# Minibinder variants against an Imm26 family immunity protein

Target, an Imm26 family immunity protein from Sphingobacteriaceae (possibly one domain of it): MLKQKEAPGAFFKVKIDECSHTYGRIIANNVYAFYDFKTDKDESDLSLIEQSKIIFKILVNHRPIKSGAWKIVGISELSNELKKTVPFFIQEIGNLSVCWIDRNGTRERAEFQECNGLERLAVWDQIHVEKRISDYYHGVQNKYSQGLELKIPTDMG

Starting design, a 90-residue minibinder: MRKIEVLWTVTVKARYNGNRYKLIIDQVKDDDYLYYEVEVYRVVKKGKKDVEYLSAIRAVVSNKTIEEVVKAVFEFFPDFFDVEGDEEEE

Computed backbone of the complex, before any changes:
């Protein structure tokens, strides 16, 4: 098993299906970005990947990189935009109006509306990420991300 | 200044939908607000040993017993915890 160097800016390959793959990128400790870039060839020009839209940024455990399931294919310096801390929300189960936003391990209370558009503070497993990616490229709603969406308080007073 | 203090931590082993989990539950005091913070790890067999990885949820729950906290976390994210036989290979 070849040892892979985990570093911010590293691009890695993720299989979509039998014939195609995409790329993700390490942007911080446990924080990974995934590109809107589908191909059937190994892409050697990282700038082409980097020009693509990022479809989501989430927390992922280190296993898929360390195991070699997601092979690192190159590295380039992160843009200033990608160096910005990615915020994640927390919402109290049983009291949905009580929210926090976590930035790089520091959490602060937040208004419910501030959580709009953010990912939930959850660490994804390889299988769940791969399913989310596959669903994206097949135009199907991903049930894991749907279940992690910000929940609307039901106090409908 | 706002003070956040972990009062105690407990580790709970649980099974859900045929999968094994380890939950680390902190009781947290945030000024006068008391809640549980829960981290969930999925436990899978890799060769002869168990491997744990944070692959599920960090959640906050209040006003429940530990048994109720465990149930609440799994029921709040039912699809995320409904994972087919996930065995680690060597």
């Amino acid at each position: 098993m070849l040892k892979q160097k985990e570093a911010p800016g590293a691009f890695f390959k993720v299989k979509i299906d039998e014939c195609s793959h995409t790329y993700g990128r390490i942007i911080a400790n446990n924080v990974y970005a995934f590109y809107d870039f589908k191909t059937d060839k190994d892409e050697s020009d990282l700038s082409l990947i980097e020009q693509s839209k990022i479809i989501f940024k989430i927390l992922v455990n280190h296993r898929p990189i360390k195991s070699g399931a997601w092979k690192i294919v190159g590295i380039s310096e992160l843009s200033n935009e990608l160096k910005k801390t990615v915020p994640f929300f927390i919402q109290e189960i049983g009291n949905l109006s009580v929210c926090w936003i976590d930035r790089n391990g520091t959490r602060e209370r937040a208004e419910f509306q501030e959580c709009n558009g953010l990912e939930r503070l959850a660490v994804w497993d390889q299988i769940h990420v791969e399913k989310r990616i596959s669903d994206y490229y097949h135009g199907v709603q991903n049930k894991y991300s749907q279940g992690l969406e910000l929940k609307i308080p039901t106090d409908m007073g | 200044m706002r003070k956040i203090e972990v009062l105690w931590t407990v580790t709970v082993k649980a099974r859900y939908n045929g999968n094994r989990y380890k939950l680390i539950i902190d009781q947290v005091k945030d000024d006068d607000y008391l809640y549980y913070e829960v981290e969930v790890y999925r436990v899978v067999k890799k060769g002869k040993k168990d491997v744990e990885y944070l692959s599920a949820i960090r959640a906050v729950v209040s006003n429940k017993t530990i048994e109720e906290v465990v149930k609440a976390v799994f029921e709040f994210f039912p699809d995320f915890f409904d994972v087919e036989g996930d065995e680690e290979e060597e």

The site included a target strand running through Ile90, Glu92 and Ile93, with Trp100 and Arg107 on nearby strands. It continued across the loop from Arg120 to Asp125 and onto helical residues such as Arg63, His128 and Leu148. The starting binder formed backbone hydrogen bonds from its fourth strand to target Ile93 and Val123. Its third strand faced Glu92, Trp100 and Arg107, while its Phe76, Phe77 and Phe80 supplied aromatic contacts.

All structures and binding changes described here are computational predictions, not experimental observations. Each variant was built on the current lead, the best design up to that point, and compared with it.

## 1. Y33R/Y53E

Y33R/Y53E was predicted to boost binding. On the binder's third strand, Tyr33 had hydrogen-bonded to target Glu92, and Arg33 made a salt bridge there instead. On the fourth strand, Glu53 kept the tyrosine's contact with target Arg63 and added a salt bridge to it. Binder Ser62 also gained hydrogen bonds to the backbone of target Ile93, and the backbone of binder Phe80 gained one to His128.

Both edits put an opposite charge beside a charged target residue, which may explain the gain, though their shares could not be separated. This variant became the current lead.

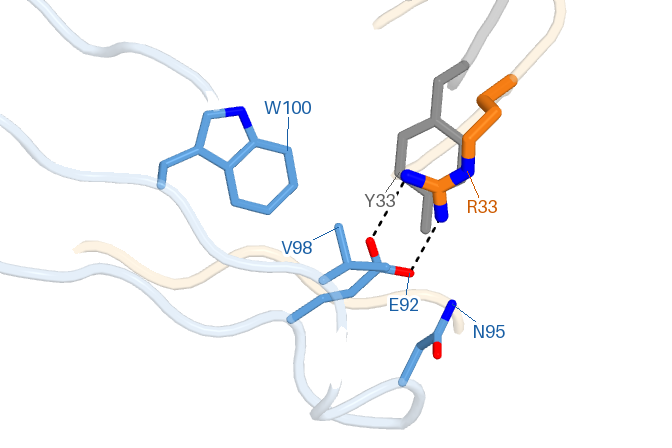
Y33R with the old side chain in gray, the new one in orange, and target Glu92, Asn95, Val98 and Trp100 in blue. Throughout, dashed lines are the polar contacts of just the one model drawn; the text follows the consensus of the predictions, so the two can differ.

## 2. R42A/F77W

Predicted affinity decreased sharply with R42A/F77W. In the current lead, third-strand Arg42 formed a salt bridge with target Asp125, and loop residue Phe77 rested against target Arg120 and Leu148. The variant could not be placed reliably on the target, so its contacts were unknown. Alanine cannot form the salt bridge, and tryptophan may have been too bulky for the space. Either could have been responsible, and neither was kept.

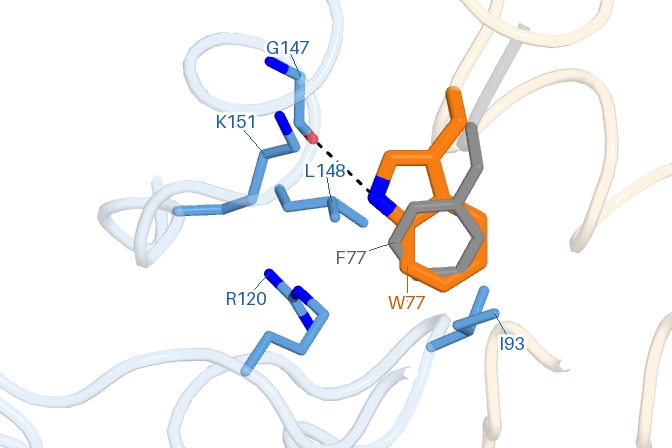
F77W beside target Ile93, Arg120, Gly147, Leu148 and Lys151.

## 3. R33K/S62P

R33K/S62P was predicted to be highly damaging. Lys33 retained the positive charge but made no consistent contact with the target, losing the bridge to Glu92. In the loop after the fourth strand, Pro62 touched target Glu92 but lacked the serine's hydrogen bonds to Ile93. The bridge from binder Glu53 to target Arg63 disappeared too.

Proline has neither a backbone NH nor a hydroxyl to donate, and lysine is shorter than arginine, so both edits plausibly cost polar contacts. The current lead stood.

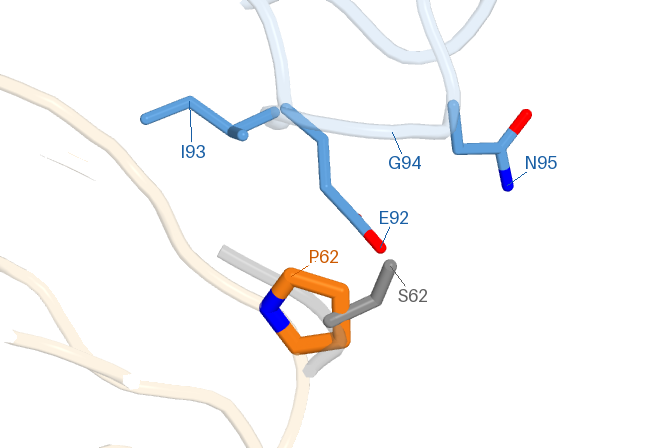
S62P next to target Glu92, Ile93, Gly94 and Asn95.

## 4. E53Y/A59I

With E53Y/A59I, predicted affinity increased. Restoring Tyr53 gave up the salt bridge to target Arg63 while keeping contact with that residue. Further along the fourth strand, Ala59 had only grazed target Ile90 and Ile93, and Ile59 merely grazed Ile93. Binder Ile57 moved from target Ala122 to Leu121, Phe80 reached Ala122, and Ala56 lost its backbone hydrogen bond to Val123. Binder Arg42 now lay near the like-charged target Arg63.

These contacts did not clearly explain the gain, although isoleucine generally suits a strand better than alanine. Both edits were carried forward in the new lead.

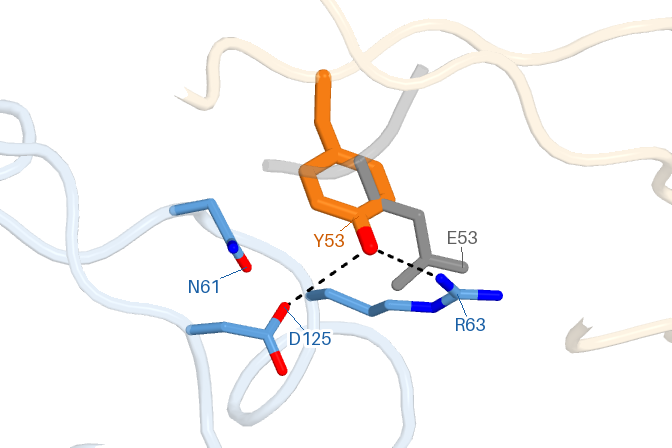
E53Y with target Asn61, Arg63 and Asp125.

## 5. D50E/F77P

D50E/F77P was predicted to diminish binding greatly. Fourth-strand position 50 stayed clear of the target with either acid. Pro77 still touched target Leu148, as Phe77 had, while binder Asp79 lost contact with Tyr144 and Val83 gained contact with His128.

Such modest changes hardly accounted for the size of the drop. Proline removes the aromatic surface and constrains the loop, making it the likelier cause, but it was not tested alone. Both edits were discarded.

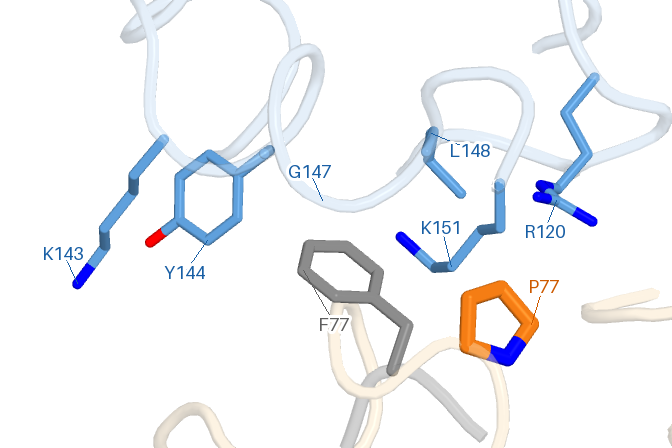
F77P among target Arg120, Lys143, Tyr144, Gly147, Leu148 and Lys151.

## 6. R33E/L54V

A large decrease in predicted affinity followed R33E/L54V. Arg33 had bridged to target Glu92 and lain against Val98, whereas Glu33 only brushed Arg109. The binder shifted on the target, and fourth-strand Val54 met Arg63 and Asp125 instead of Val123, the leucine's partner. Binder Tyr35 came away from Trp100, and Tyr53 from Arg63.

Repulsion between binder Glu33 and target Glu92 could have driven the shift, as could the shorter side chain at 54. The current lead was retained.

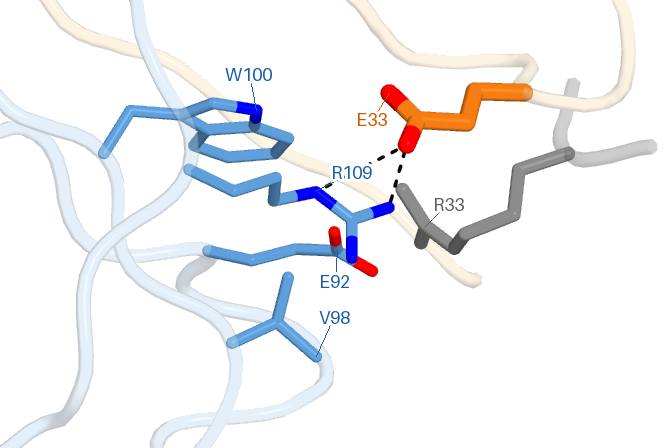
R33E with target Glu92, Val98, Trp100 and Arg109.

## 7. E37F/F76Y

E37F/F76Y was predicted to be very damaging, and no dependable binding arrangement emerged. In the current lead, third-strand Glu37 paired with target Arg107, and Phe76 on the binder's helix sat against Ile93, Leu96 and Lys151. Phenylalanine at 37 cannot make that salt bridge, and tyrosine at 76 would bring a hydroxyl into largely nonpolar surroundings. Either might have mattered, and neither edit was adopted.

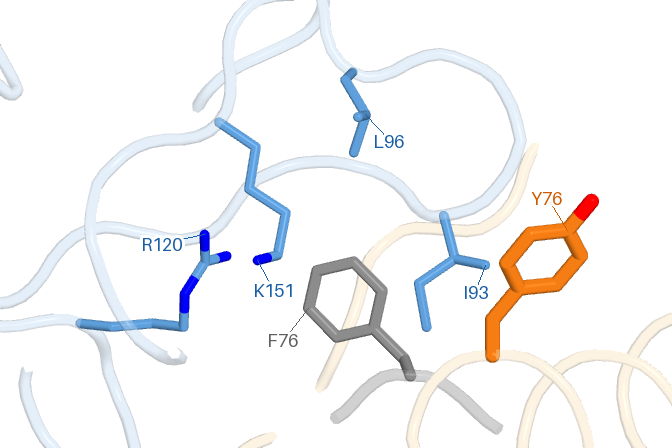
F76Y laid onto the earlier design's pose, with target Ile93, Leu96, Arg120 and Lys151.

## 8. E37M/R58E

For E37M/R58E, predicted affinity decreased steeply. Met37 touched target Arg107 but could not pair with its charge. Fourth-strand Arg58 had held no lasting target contact, while Glu58 took over the bridge to Arg107 and touched Leu121. Binder Tyr35 lost contact with Trp100, and Asp79 with Tyr144.

A bridge from position 58 apparently did not substitute for one from 37, perhaps because it seated the binder differently. The current lead was unchanged.

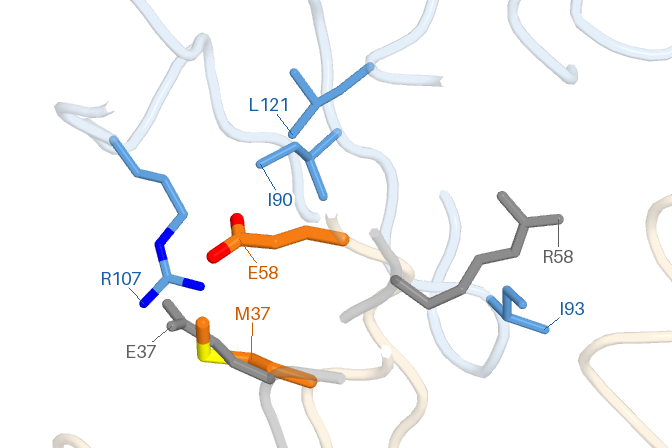
R58E and E37M with target Ile90, Ile93, Arg107 and Leu121.

## 9. R58E/V61S

R58E/V61S was predicted to be advantageous. Glu58 lay against target Ile93, where the arginine had had no regular partner. Loop residue Val61 had touched Ile93, whereas Ser61 contacted Glu92 and Gly94 and made a backbone hydrogen bond with Ile93. Binder Phe80 exchanged target Ala122 for His128.

Binder Ile59 now sat against target Ile90, Glu92 and Trp100 and shared a backbone hydrogen bond with Ile93, the role Val60 had played at the start. This suggested that the strand had slipped by one residue, possibly helped by the small serine. Since R58E also appeared in variant 8, that loss more likely came from E37M, though Glu58 may have depended on Ser61. This variant became the current lead.

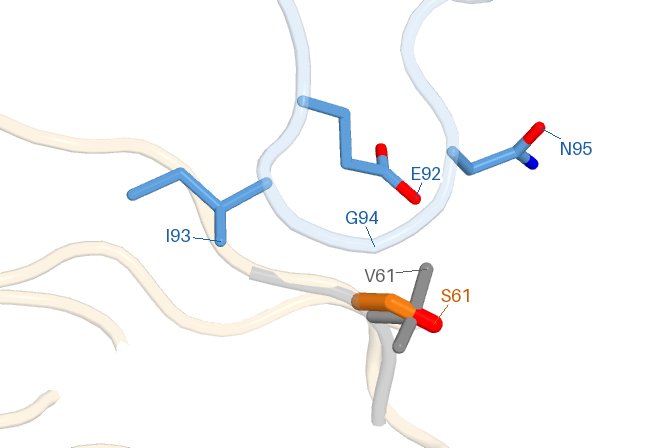
V61S beside target Glu92, Ile93, Gly94 and Asn95.

## 10. I59F/V60F

I59F/V60F was predicted to diminish binding severely. The model found no trustworthy placement for the variant. Binder Ile59 had occupied the patch formed by target Ile90, Glu92 and Trp100, with Val60 against Ile93. Adjacent aromatic rings may have been too large to let the binder and target backbones pair. The edits were dropped.

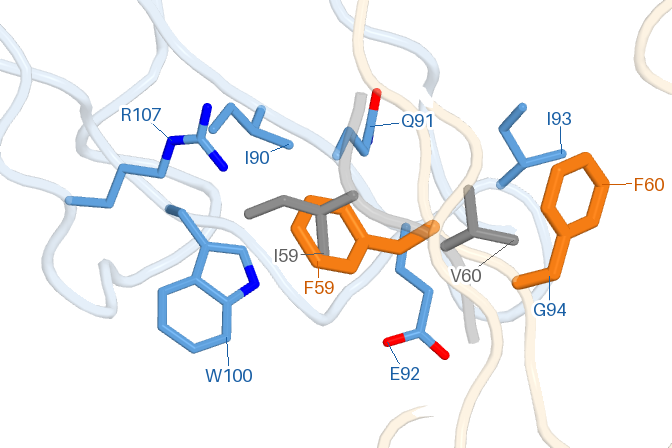
I59F and V60F with target Ile90, Gln91, Glu92, Ile93, Gly94, Trp100 and Arg107.

## 11. Y35W/V73L

Predicted affinity decreased with Y35W/V73L. Third-strand Trp35 met target Trp100 as the tyrosine had, and helix position 73 remained in only marginal contact with Ile93. Binder Ile57 lost Val123 and Phe77 lost Gly147, while Asp79 gained Lys143 and Phe80 gained Ala122.

The larger side chains found no new partners and may have nudged other parts of the interface out of place. The current lead was kept.

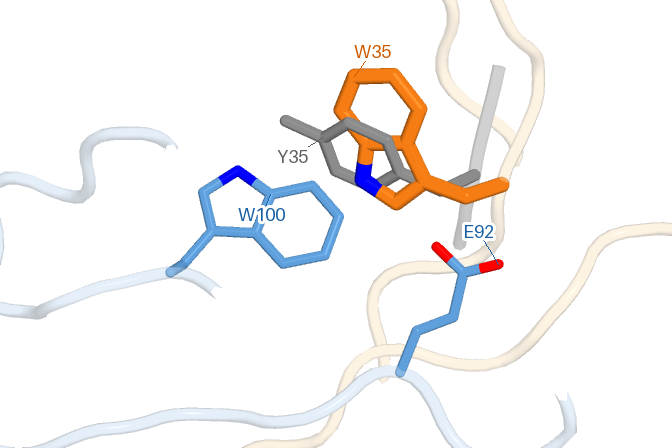
Y35W near target Glu92 and Trp100.

## 12. I59M/V60L

I59M/V60L was predicted to be strongly damaging. Met59 kept the backbone hydrogen bond to target Ile93 and the contacts with Ile90 and Trp100, but lost Glu92. Leu60 touched Ile93 as valine had. Binder Ser55 gained a backbone hydrogen bond to Val123, but Ile57 lost Val123, Ser61 lost Gly94, and Phe80 moved from His128 to Ala122.

As in variant 10, both beta-branched residues had been replaced. Their compact shape and preference for strands may matter more here than hydrophobicity alone. Neither edit was retained.

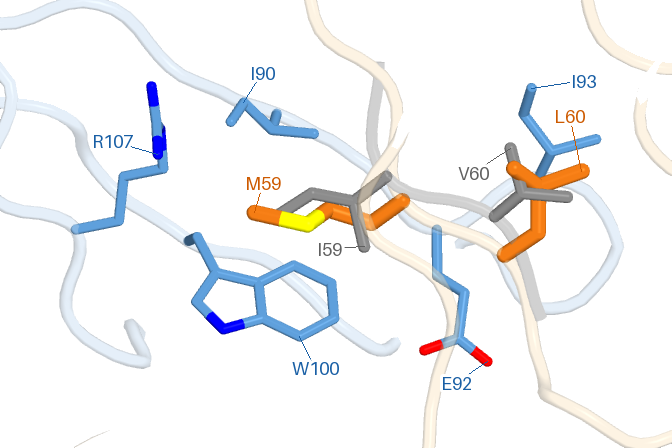
I59M and V60L with target Ile90, Glu92, Ile93, Trp100 and Arg107.

## 13. Y53E/F76M

Y53E/F76M was predicted to be tolerated, with about the same affinity. Glu53 again bridged to target Arg63 but also approached the like-charged Asp125. Met76 kept the phenylalanine's contacts with Ile93 and Lys151 and lost Leu96. Binder Ser55 and Ser61 gained hydrogen bonds to the target backbone, while Ile57, Phe77 and Phe80 lost Val123, Gly147 and His128, respectively.

Gains and losses may have cancelled. Together with variants 1 and 4, this suggested that either glutamate or tyrosine could serve at 53. The current lead stayed in place.

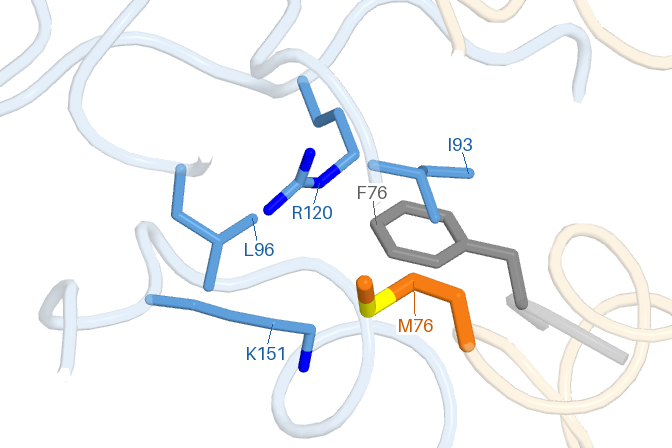
F76M with target Ile93, Leu96, Arg120 and Lys151.

## 14. I59V/D82N

Predicted affinity was essentially unchanged by I59V/D82N. Val59 reproduced the isoleucine's contacts with target Ile90, Glu92 and Trp100 and its backbone hydrogen bond with Ile93. Loop residue Asp82 had only skimmed target His128, and Asn82 had no persistent contact. The result was consistent with a preference for beta-branching at 59, but the edits were not carried forward.

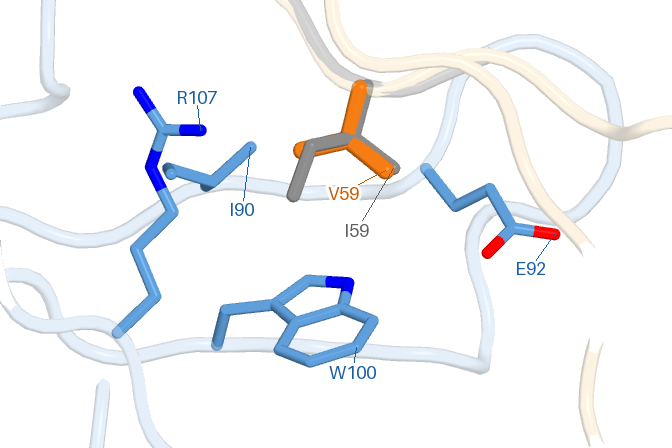
I59V with target Ile90, Glu92, Trp100 and Arg107.

## 15. E52K/E90R

E52K/E90R was predicted to leave binding about the same. Neither binder position, 52 on the fourth strand or 90 at the C-terminus, engaged the target consistently before or after. The backbone of binder Asp79 gained a hydrogen bond to target His128. The charge reversals probably mattered little because they lay outside the interface, and the current lead remained.

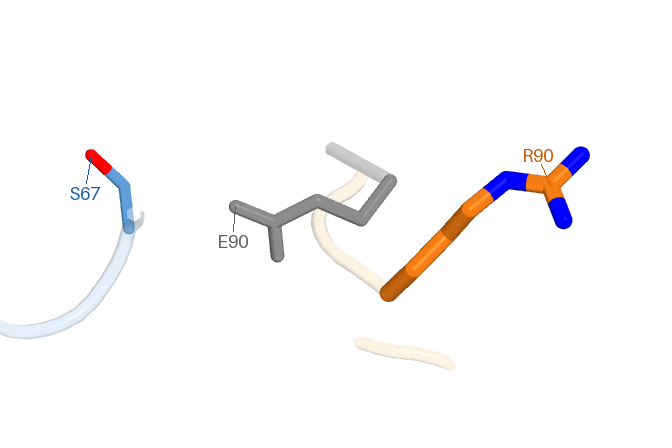
E90R with target Ser67.

## 16. R33D/S61N

R33D/S61N was predicted to diminish binding drastically, leaving no credible model of the complex. Binder Arg33 had bridged to target Glu92 and touched Val98, despite lying near the positive Arg109. Aspartate there would be expected to repel Glu92. Asparagine at binder position 61 might also have crowded the space that serine occupied beside Glu92 and Gly94. The effects could not be separated, and both edits were rejected.

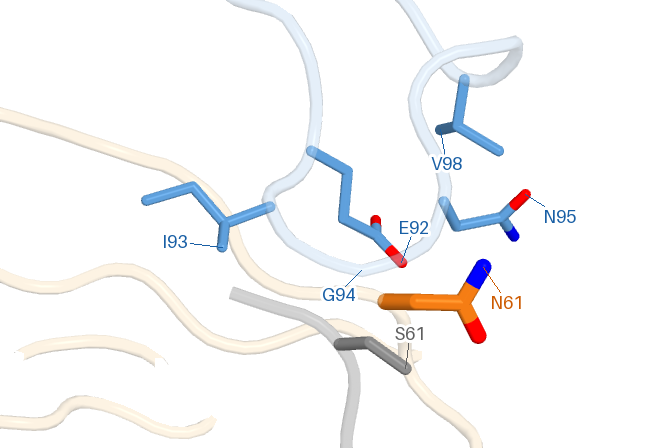
S61N laid onto the earlier design's pose, with target Glu92, Ile93, Gly94, Asn95 and Val98.

## Best design

Variant 9 was the best overall: MRKIEVLWTVTVKARYNGNRYKLIIDQVKDDDRLYYEVEVYRVVKKGKKDVEYLSAIEIVSSNKTIEEVVKAVFEFFPDFFDVEGDEEEE

It carried Y33R/R58E/A59I/V61S, with position 53 back at tyrosine. Its predicted affinity was far higher than that of the starting design, and its interface was modelled with confidence.

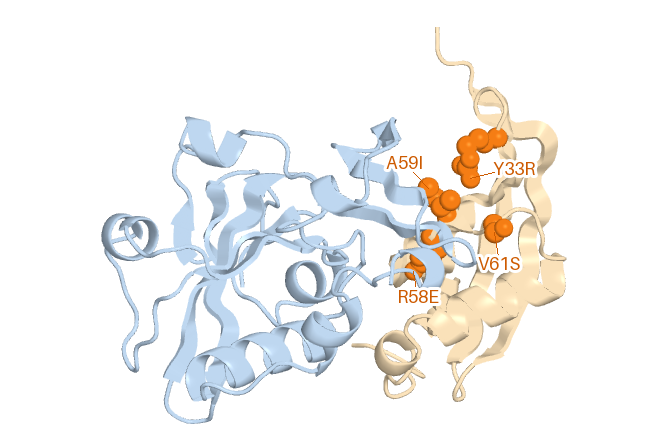
The whole final complex, with the target in pale blue, the binder in pale orange, and side chains that differ from the start as orange spheres.

## What the target wants from a binder

The predictions favor a binder strand that pairs with the backbone of target Ile93, here through Ile59 and Ser61. They favor isoleucine or valine at 59 against Ile90, Glu92 and Trp100, valine at 60, and a small serine at 61, which arrived together with Glu58. Beside this strand, they favor binder Arg33 opposite target Glu92, Glu37 opposite Arg107, and Tyr35 against Trp100.

Further along the site, the favored design placed Leu54 and Ile57 against target Val123. Its Phe76 met Ile93 and Leu96, Phe77 met Gly147 and Leu148, and Phe80 met Trp124, His128, Tyr144 and Leu148. Methionine appeared acceptable at 76. Target Arg63 accommodated either tyrosine or glutamate at binder position 53, and also formed salt bridges with the unedited Asp86 and Glu89.

The predictions argue against acids or lysine at 33, losing the acid at 37, larger side chains at 59 and 60 together, proline at 62, and proline or tryptophan at 77. Because every variant combined edits, these cautions are inferences from pairs rather than verdicts on single residues.